The target was acylphosphatase, a small enzyme that hydrolyses acyl phosphates. Its site was mainly a loop near the C-terminus, with an aspartate set among aromatic residues, together with parts of the neighbouring strands. All structures and binding outcomes here were computed, and none came from an assay.

Target sequence: MGLKQVQIFVRGRVQGVFFRASTQRESRRLGLSGWVRNRPDGGVEILAEGEEDQLKELASWAHRGPSAARVERVDVRWRSFSGDYFDFRIVE

Starting antibody Fv: VH: QVQLQQSGPRLVRPSQTLSLTCAISGDSVDNSDYRWSWIRQSPSRGLEWLGRTMYVLFWLNEYAVSVKSRITVNPDTSRNQFTLQLNSVTPEDTALYYCARRDNKNSNYYLDYWGQGTLVTVSS VL: QSALTQPASVSGSPGQSITISCTGTSSDIKYLSILTWYQQHPDKAPKVLLYYVSKRPSGVSSRFSGSKSGNTASLTISGLQAEDQADYHCSSFASNTLVVFGGGTKLTVL

Backbone model:
């Protein structure tokens, strides 16, 4: 229990389906900070930090994604809290 | 051992740009374990965090909302330093300015090394 | 106004214990559990005293202790000494900035 960081890699039909915008909205609702970006390999990468229970909720949501997405795989790496972010941004 | 050495002018005219430099020895400005911040201190506002730069796969800056429209913090890897630029200063920007390192290694999250401080006066 | 509120001053006599409070609001302070205390002597930069509310860096006396209850963190100095006369600042993360400092507390040793 406590503050953590999570790195989430989402694979499937996940770009061009509002995944990044939906991730930002979901992360802000959960009180999480960090960023989301499209990867060159066609996936989506999320770096989020905050309370561990809320990060688990974000990871669970990422398995579904927005309605237009087809999520095939989600890889989650747990890391130490960095304190680097006070908002959740879409980055390129 | 890490040392932060500040330099820059101590008097700046209103409407001009305040520019300060923080030279780092004993560490690298692009070391991803650390964050490089500017802080100022005045009698009326106490300690005030202004912004920071860091290298985490890319350079990423964050600024306090109160100065965001006027501030830039620039790293310089070739000289191993980072600078503060604060545009359009007024007498309200008169303060003792510090650079400092934030330790994110081992999840410590505090400013462990500070520069010597530079008192900057904004006056006609 | 800072999102972290400290008393402007406190005082105590040598040998006594004193406590300095630092109160945030839940809407303005994002992570009170990672609260830091700094000690600042005149004409010197702040020096970290406690982090994570209660952890001491190497070299900091066990006379300094910290705790948290609700939205208030407390710094306690036991066995007060003349050298403890200084300003004390709490610091944490705010919703609108990465780092916020309290207004500071001047400790006078009588």
């Amino acid at each position: 229990m406590g503050l953590k960081q999570v790195q989430i890699f989402v694979r499937g039909r996940v770009q061009g389906v509002f995944f990044r915008a939906s991730t930002q909205r979901e992360s802000r609702r959960l009180g999480l900070s960090g960023w989301v970006r499209n990867r060159p390999d066609g996936g989506v990468e999320i770096l989020a930090e905050g309370e561990e229970d809320q990060l688990k909720e974000l990871a669970s949501w990422a398995h579904r994604g927005p309605s237009a997405a087809r999520v095939e795989r989600v890889d989650v790496r747990w890391r130490s809290f960095s304190g680097d972010y006070f908002d959740f941004r879409i980055v390129e | 051992q890490v040392q932060l050495q500040q330099s820059g002018p101590r008097l700046v005219r209103p409407s001009q740009t305040l520019s300060l430099t923080c030279a780092i020895s004993g560490d690298s400005v692009d070391n991803s374990d650390y964050r490089w911040s500017w802080i100022r201190q005045s009698p009326s506002r106490g300690l005030e965090w202004l912004g920071r730069t860091m290298y985490v796969l890319f350079w990423l800056n964050e600024y306090a909302v109160s100065v965001k429209s006027r501030i830039t913090v620039n790293p310089d890897t070739s000289r191993n330093q980072f600078t503060l630029q604060l545009n359009s200063v007024t007498p309200e920007d008169t303060a003792l300015y510090y650079c400092a390192r934030r330790d994110n290694k081992n999840s410590n999250y505090y400013l462990d090394y500070w520069g010597q401080g530079t008192l900057v006066t904004v006056s006609s | 106004q800072s999102a972290l509120t400290q008393p402007a001053s406190v005082s105590g006599s040598p040998g006594q214990s004193i406590t300095i409070s630092c109160t945030g609001t839940s809407s303005d302070i994002k992570y009170l559990s990672i609260l830091t205390w700094y000690q600042q002597h005149p004409d010197k930069a702040p020096k970290v005293l406690l982090y994570y509310v209660s952890k001491r860096p190497s070299g900091v006396s066990s006379r300094f202790s910290g705790s948290k209850s609700g939205n208030t963190a407390s710094l306690t100095i036991s066995g007060l000494q003349a050298e403890d006369q200084a300003d004390y600042h709490c610091s944490s993360f705010a919703s609108n900035t990465l780092v916020v400092f309290g207004g500071g507390t001047k400790l006078t040793v009588l």

The prefixes H: and L: mark the binder's heavy and light chains, and unprefixed residues are the target's. Numbering is sequential along each chain.

In the starting model, H:R35, H:R52 and H:R102 all formed salt bridges with D84. H:Y109, L:Y31 and L:I34 gathered around F81, while H:M54, H:L60 and L:L98 lay against Y85 and H:E62 paired with R89. Each round was built on, and compared with, the best design so far, called the baseline.

Round 1 made the replacement L:L98P, in terms of predicted binding neither a gain nor a loss. This CDR-L3 leucine had rested against D84, Y85 and F86, whereas proline reached only F86, suggesting that the other two contacts contributed little. The baseline kept leucine.

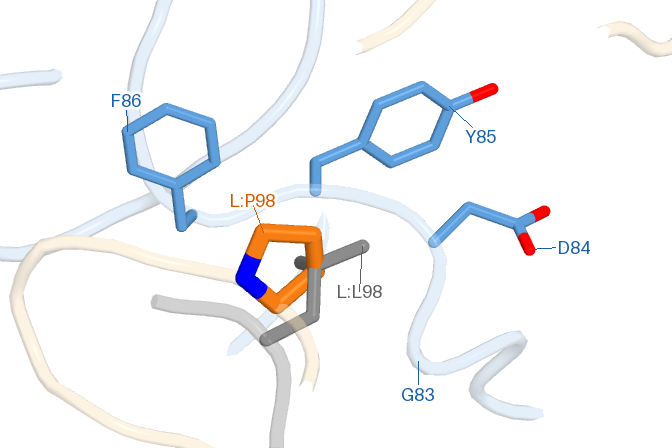
L:L98P beside G83, D84, Y85 and F86, with the old side chain gray, the new one orange and target residues blue. Dashes in these pictures mark polar contacts in a single prediction; only those that persist from model to model count as bonds in the text.

With H:L57S and H:S107D in round 2, the binder's modelled hold on the target tightened, and both entered the baseline. Neither residue at H:57 in CDR-H2 made lasting contact, and H:107 in CDR-H3 only grazed S80 and F81 before and after. Hydrogen bonds from H:R102 to the G83 backbone and from H:N104 to D84 and the S82 backbone disappeared. The contacts did not explain the gain, and neither replacement could be credited alone.

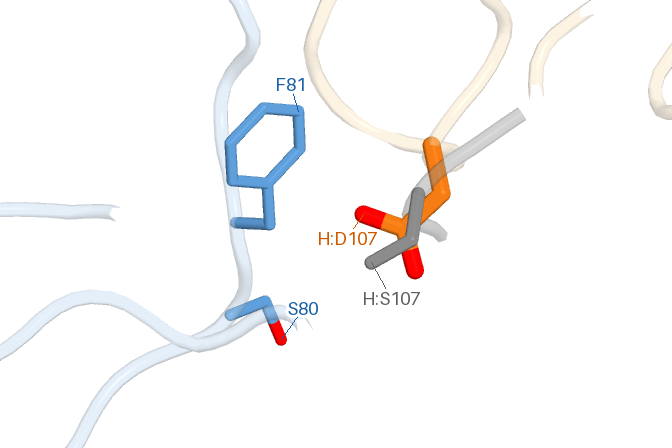
H:S107D beside S80 and F81.

Round 3 combined H:K105D and H:Y109V in CDR-H3, and computed binding strength seemed lower than for the baseline. H:105 had no stable partner either way. The tyrosine had hydrogen-bonded to the F81 backbone and lain against F81 and S82, but valine merely brushed S82, and L:I34 lost contact with target residue L3. Losing the ring and hydroxyl was a plausible cause, although the charge reversal could also have mattered. Both were dropped.

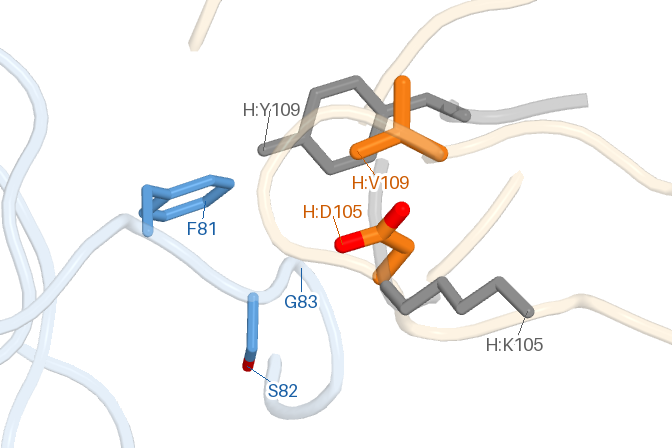
H:Y109V and H:K105D with F81, S82 and G83.

The bottom line on round 4, H:R102K with L:F93L, was improved predicted binding, and both were carried forward. The CDR-H3 lysine preserved arginine's salt bridge to D84 and hydrogen bond to the S82 backbone, adding one to the G83 backbone. In CDR-L3, phenylalanine's packing against G83 gave way to glancing contacts with G83, Y85 and F86. Elsewhere, H:F58 met R37 and H:N104 regained its bond to D84. Lysine may have fitted the loop's carbonyls better, but its effect was not isolated.

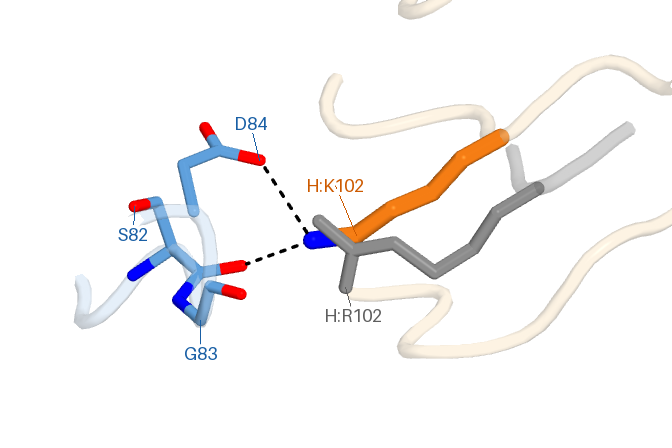
H:R102K beside S82, G83 and D84.

Bearing H:R52F in round 5, the binder was predicted to bind less strongly, so arginine stayed. In the baseline, this CDR-H2 residue donated a hydrogen bond to the D84 backbone. Phenylalanine could only lean against D84, probably a poor exchange beside a charged group. L:L93 picked up contact with F81, while H:E62 lost its packing against F86.

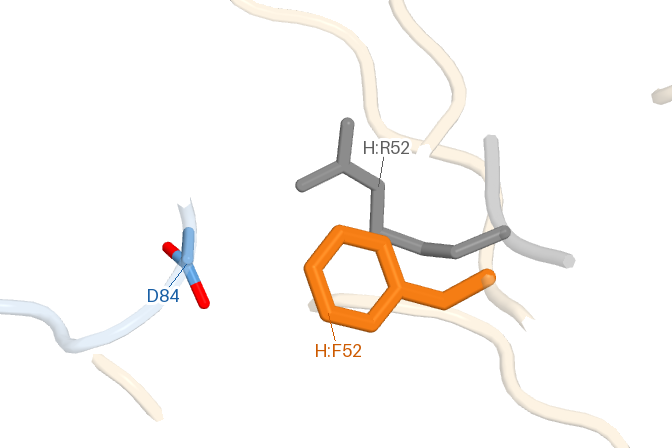
H:R52F beside D84.

Round 6 paired H:R52S with H:L60I, a step backward from the baseline in terms of computed binding, and neither was kept. Serine lost the bond to the D84 backbone. Isoleucine, also in CDR-H2, settled against W35, where leucine had skimmed W35, Y85, R89 and V91. Together with round 5, this suggested that H:52 needed a long, positively charged donor, though the isoleucine's share was unknown.

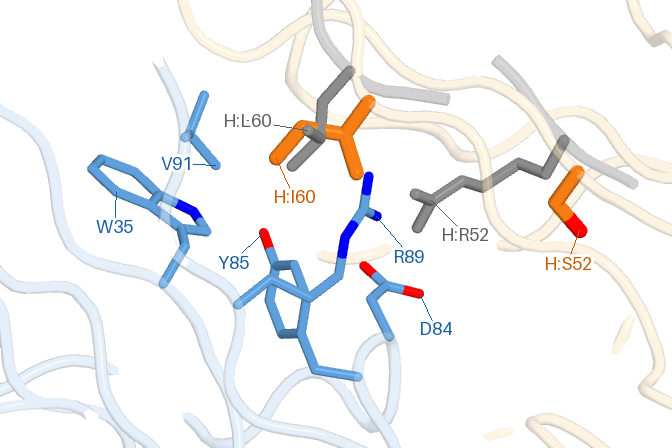
H:L60I and H:R52S with W35, D84, Y85, R89 and V91.

With H:R35W and H:D107E in round 7, the predicted hold loosened sharply, and the baseline stood. H:R35 in CDR-H1 had packed against D84 and paired with its charge, while H:D107 had only brushed S80. The variant could not be placed reliably on the target, so its contacts were unknown. Swapping a central salt bridge for a bulky indole was the likelier cause.

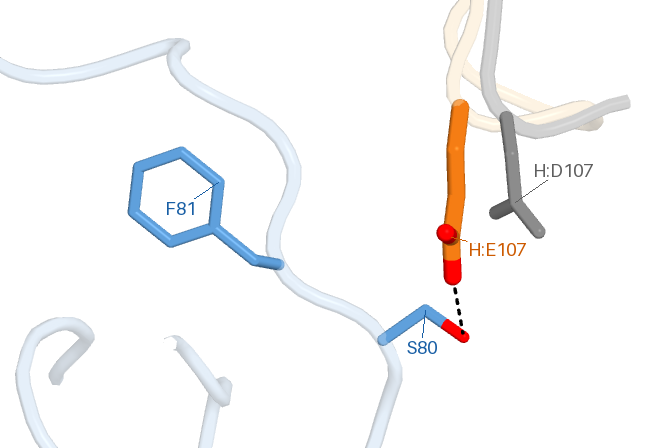
H:D107E with S80 and F81.

Round 8 introduced H:M54K and L:L98K, and modelled binding strength seemed far lower than for the baseline. The CDR-H2 methionine had covered D84 and Y85, and the leucine those two and F86. No trustworthy complex emerged. Two more positive charges may have been hard to accommodate where nonpolar side chains had met aromatic rings. Both were discarded.

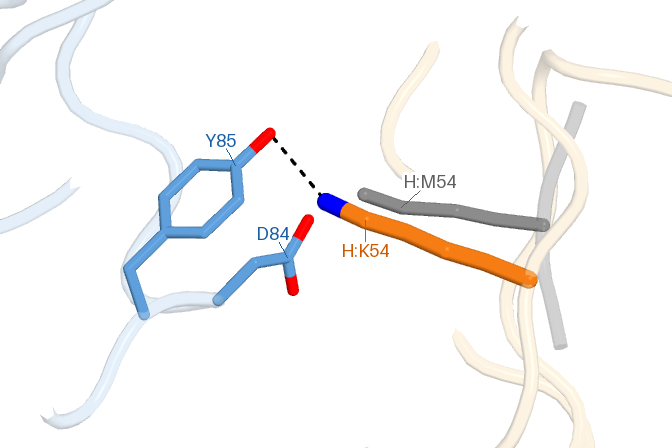
H:M54K with D84 and Y85.

For H:D30S in round 9, the bottom line was that predicted binding was essentially unaffected. Neither side chain at this CDR-H1 position engaged the target steadily, and a new contact between L:S33 and M1 brought no evident benefit. The aspartate remained.

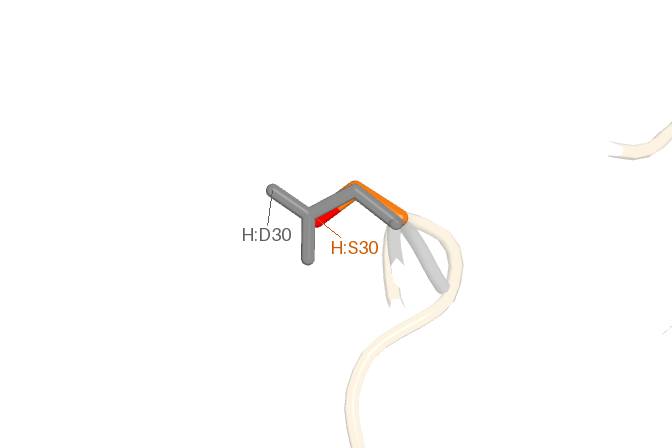
H:D30S, with no target residue near enough to draw.

Bearing L:S95D in round 10, the binder was expected to bind with about the same strength. Serine and aspartate alike only grazed F86 from CDR-L3, so the added charge apparently had little to act on. The baseline did not change.

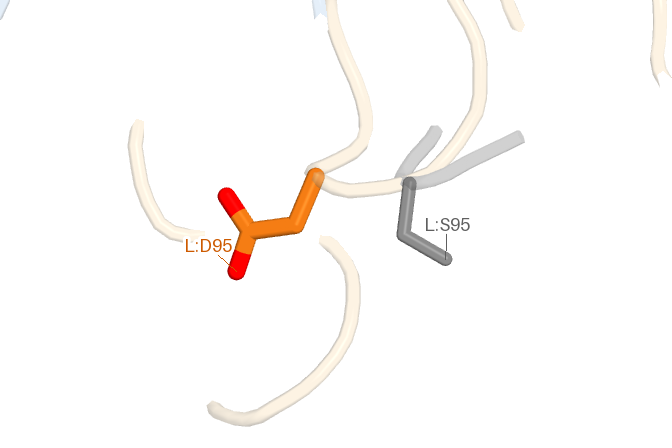
L:S95D, with no target residue within drawing range.

Round 11 tried L:S95L, which in terms of computed binding neither gained nor lost ground and was not retained. Leucine made no more of F86 than serine had. Tolerance of both a charged and a hydrophobic replacement suggested a peripheral position.

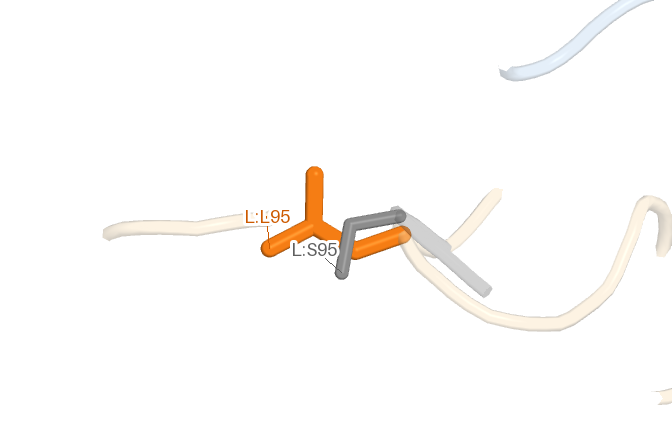
L:S95L, with no target residue close enough to show.

With L:K30R in round 12, the modelled hold was about unchanged, and lysine stayed. Arginine preserved this CDR-L1 position's hydrogen bond to S33 and added others to the backbones of G31 and F86. The extra bonds may have done little more than replace bonds to water.

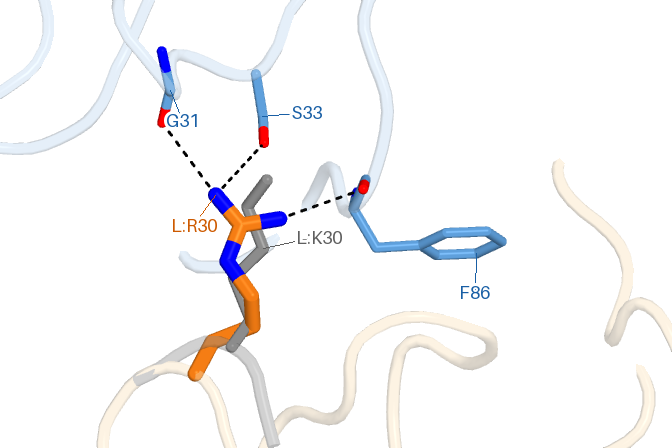
L:K30R beside G31, S33 and F86.

Round 13 joined H:N61E with H:K102F, and predicted binding strength seemed far below the baseline's, so neither was kept. H:61 in CDR-H2 bonded to R89 through its own backbone with either side chain. Phenylalanine at H:102 found no stable contact, giving up the D84 salt bridge and the bonds to the S82 and G83 backbones. That loss probably dominated, and new contacts from H:N104 to the S82 backbone and L:L93 to F81 did not compensate.

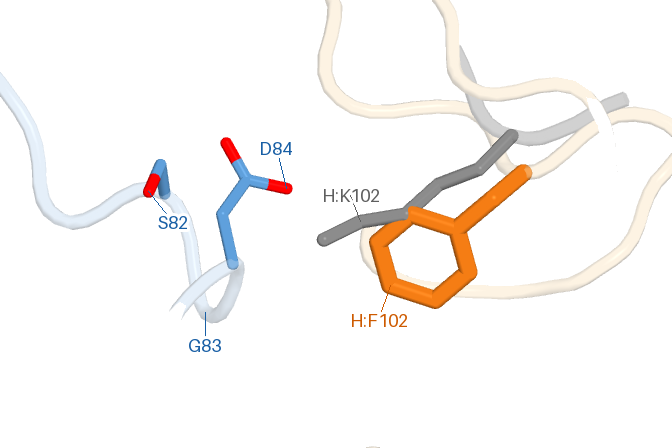
H:K102F with S82, G83 and D84.

The bottom line on L:D28V in round 14 was better computed binding, and it joined the baseline. Neither residue at this CDR-L1 position held a target contact. Elsewhere, H:R52 gained packing against D84, H:E62 against Y85 and L:I34 against M1, while L:K30 let go of S33 and L:I34 of F81. The benefit was presumably indirect, perhaps through loop shape or the removed charge, but the contacts did not settle it.

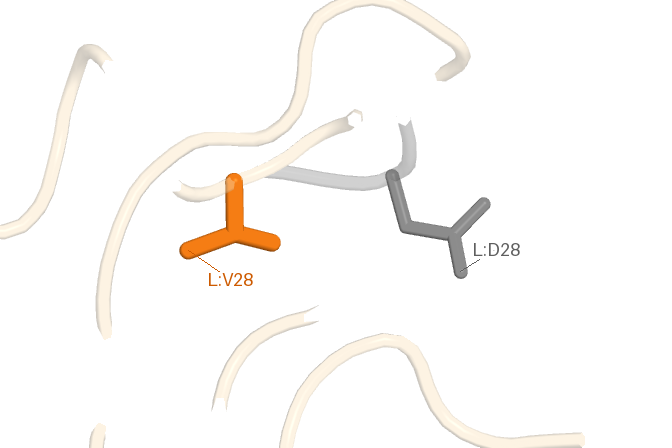
L:D28V, with the old binder laid onto the new pose and no target residue near enough to draw.

Bearing H:Y109V alone in round 15, the binder was predicted to bind less strongly, and tyrosine stayed. Valine scarcely reached F81, losing the backbone hydrogen bond and the packing against F81 and S82. H:D107 gained contact with S80, and L:I34 lost M1. This isolated a cost that round 3 had only suggested, probably because valine was too short and lacked a donor.

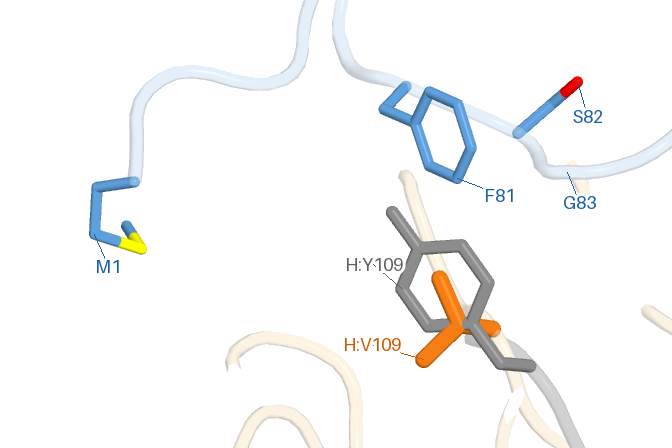
H:Y109V with M1, F81, S82 and G83.

The best design overall was the round 14 baseline, carrying H:L57S, H:R102K, H:S107D, L:D28V and L:F93L. Its predicted binding was far better than the start's, and its interface was modelled with confidence.

Final sequence: VH: QVQLQQSGPRLVRPSQTLSLTCAISGDSVDNSDYRWSWIRQSPSRGLEWLGRTMYVSFWLNEYAVSVKSRITVNPDTSRNQFTLQLNSVTPEDTALYYCARKDNKNDNYYLDYWGQGTLVTVSS VL: QSALTQPASVSGSPGQSITISCTGTSSVIKYLSILTWYQQHPDKAPKVLLYYVSKRPSGVSSRFSGSKSGNTASLTISGLQAEDQADYHCSSLASNTLVVFGGGTKLTVL

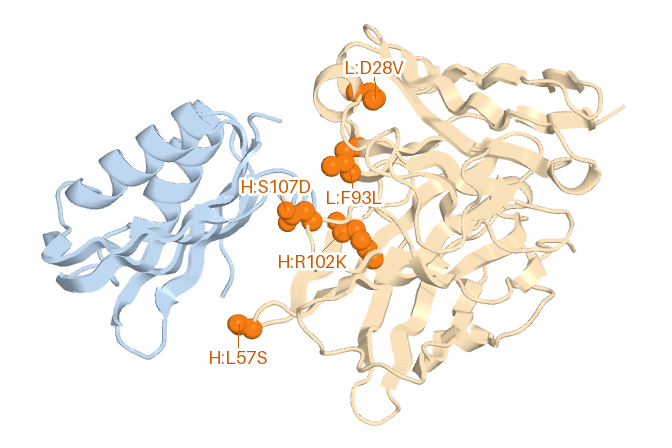
The whole final complex, with the target pale blue, the binder pale orange and side chains that differ from the start as orange spheres.

The predictions favored a binder that surrounded D84 with positive charge, using arginine at H:35 and H:52 and lysine at H:102, supported by a hydrogen bond from H:N104. They favored tyrosine at H:109, which could both pack against F81 and bond to its backbone. Around that centre, the best model used nonpolar or aromatic side chains: H:M54 and H:L60 at Y85, L:L98 at F86, L:Y31 and L:L93 at F81, and H:F58 at W35, R37 and V91. An acid at H:62 paired with R89.

H:30, L:30 and L:95 were indifferent to the replacements tried, whereas valine was preferred to aspartate at L:28 even without a steady contact. The predictions argued against shortening H:Y109 or replacing D84's basic partners with uncharged residues, and against placing lysines at H:54 and L:98 together. Of those warnings, only the ones for H:52 and H:109 rested on single replacements.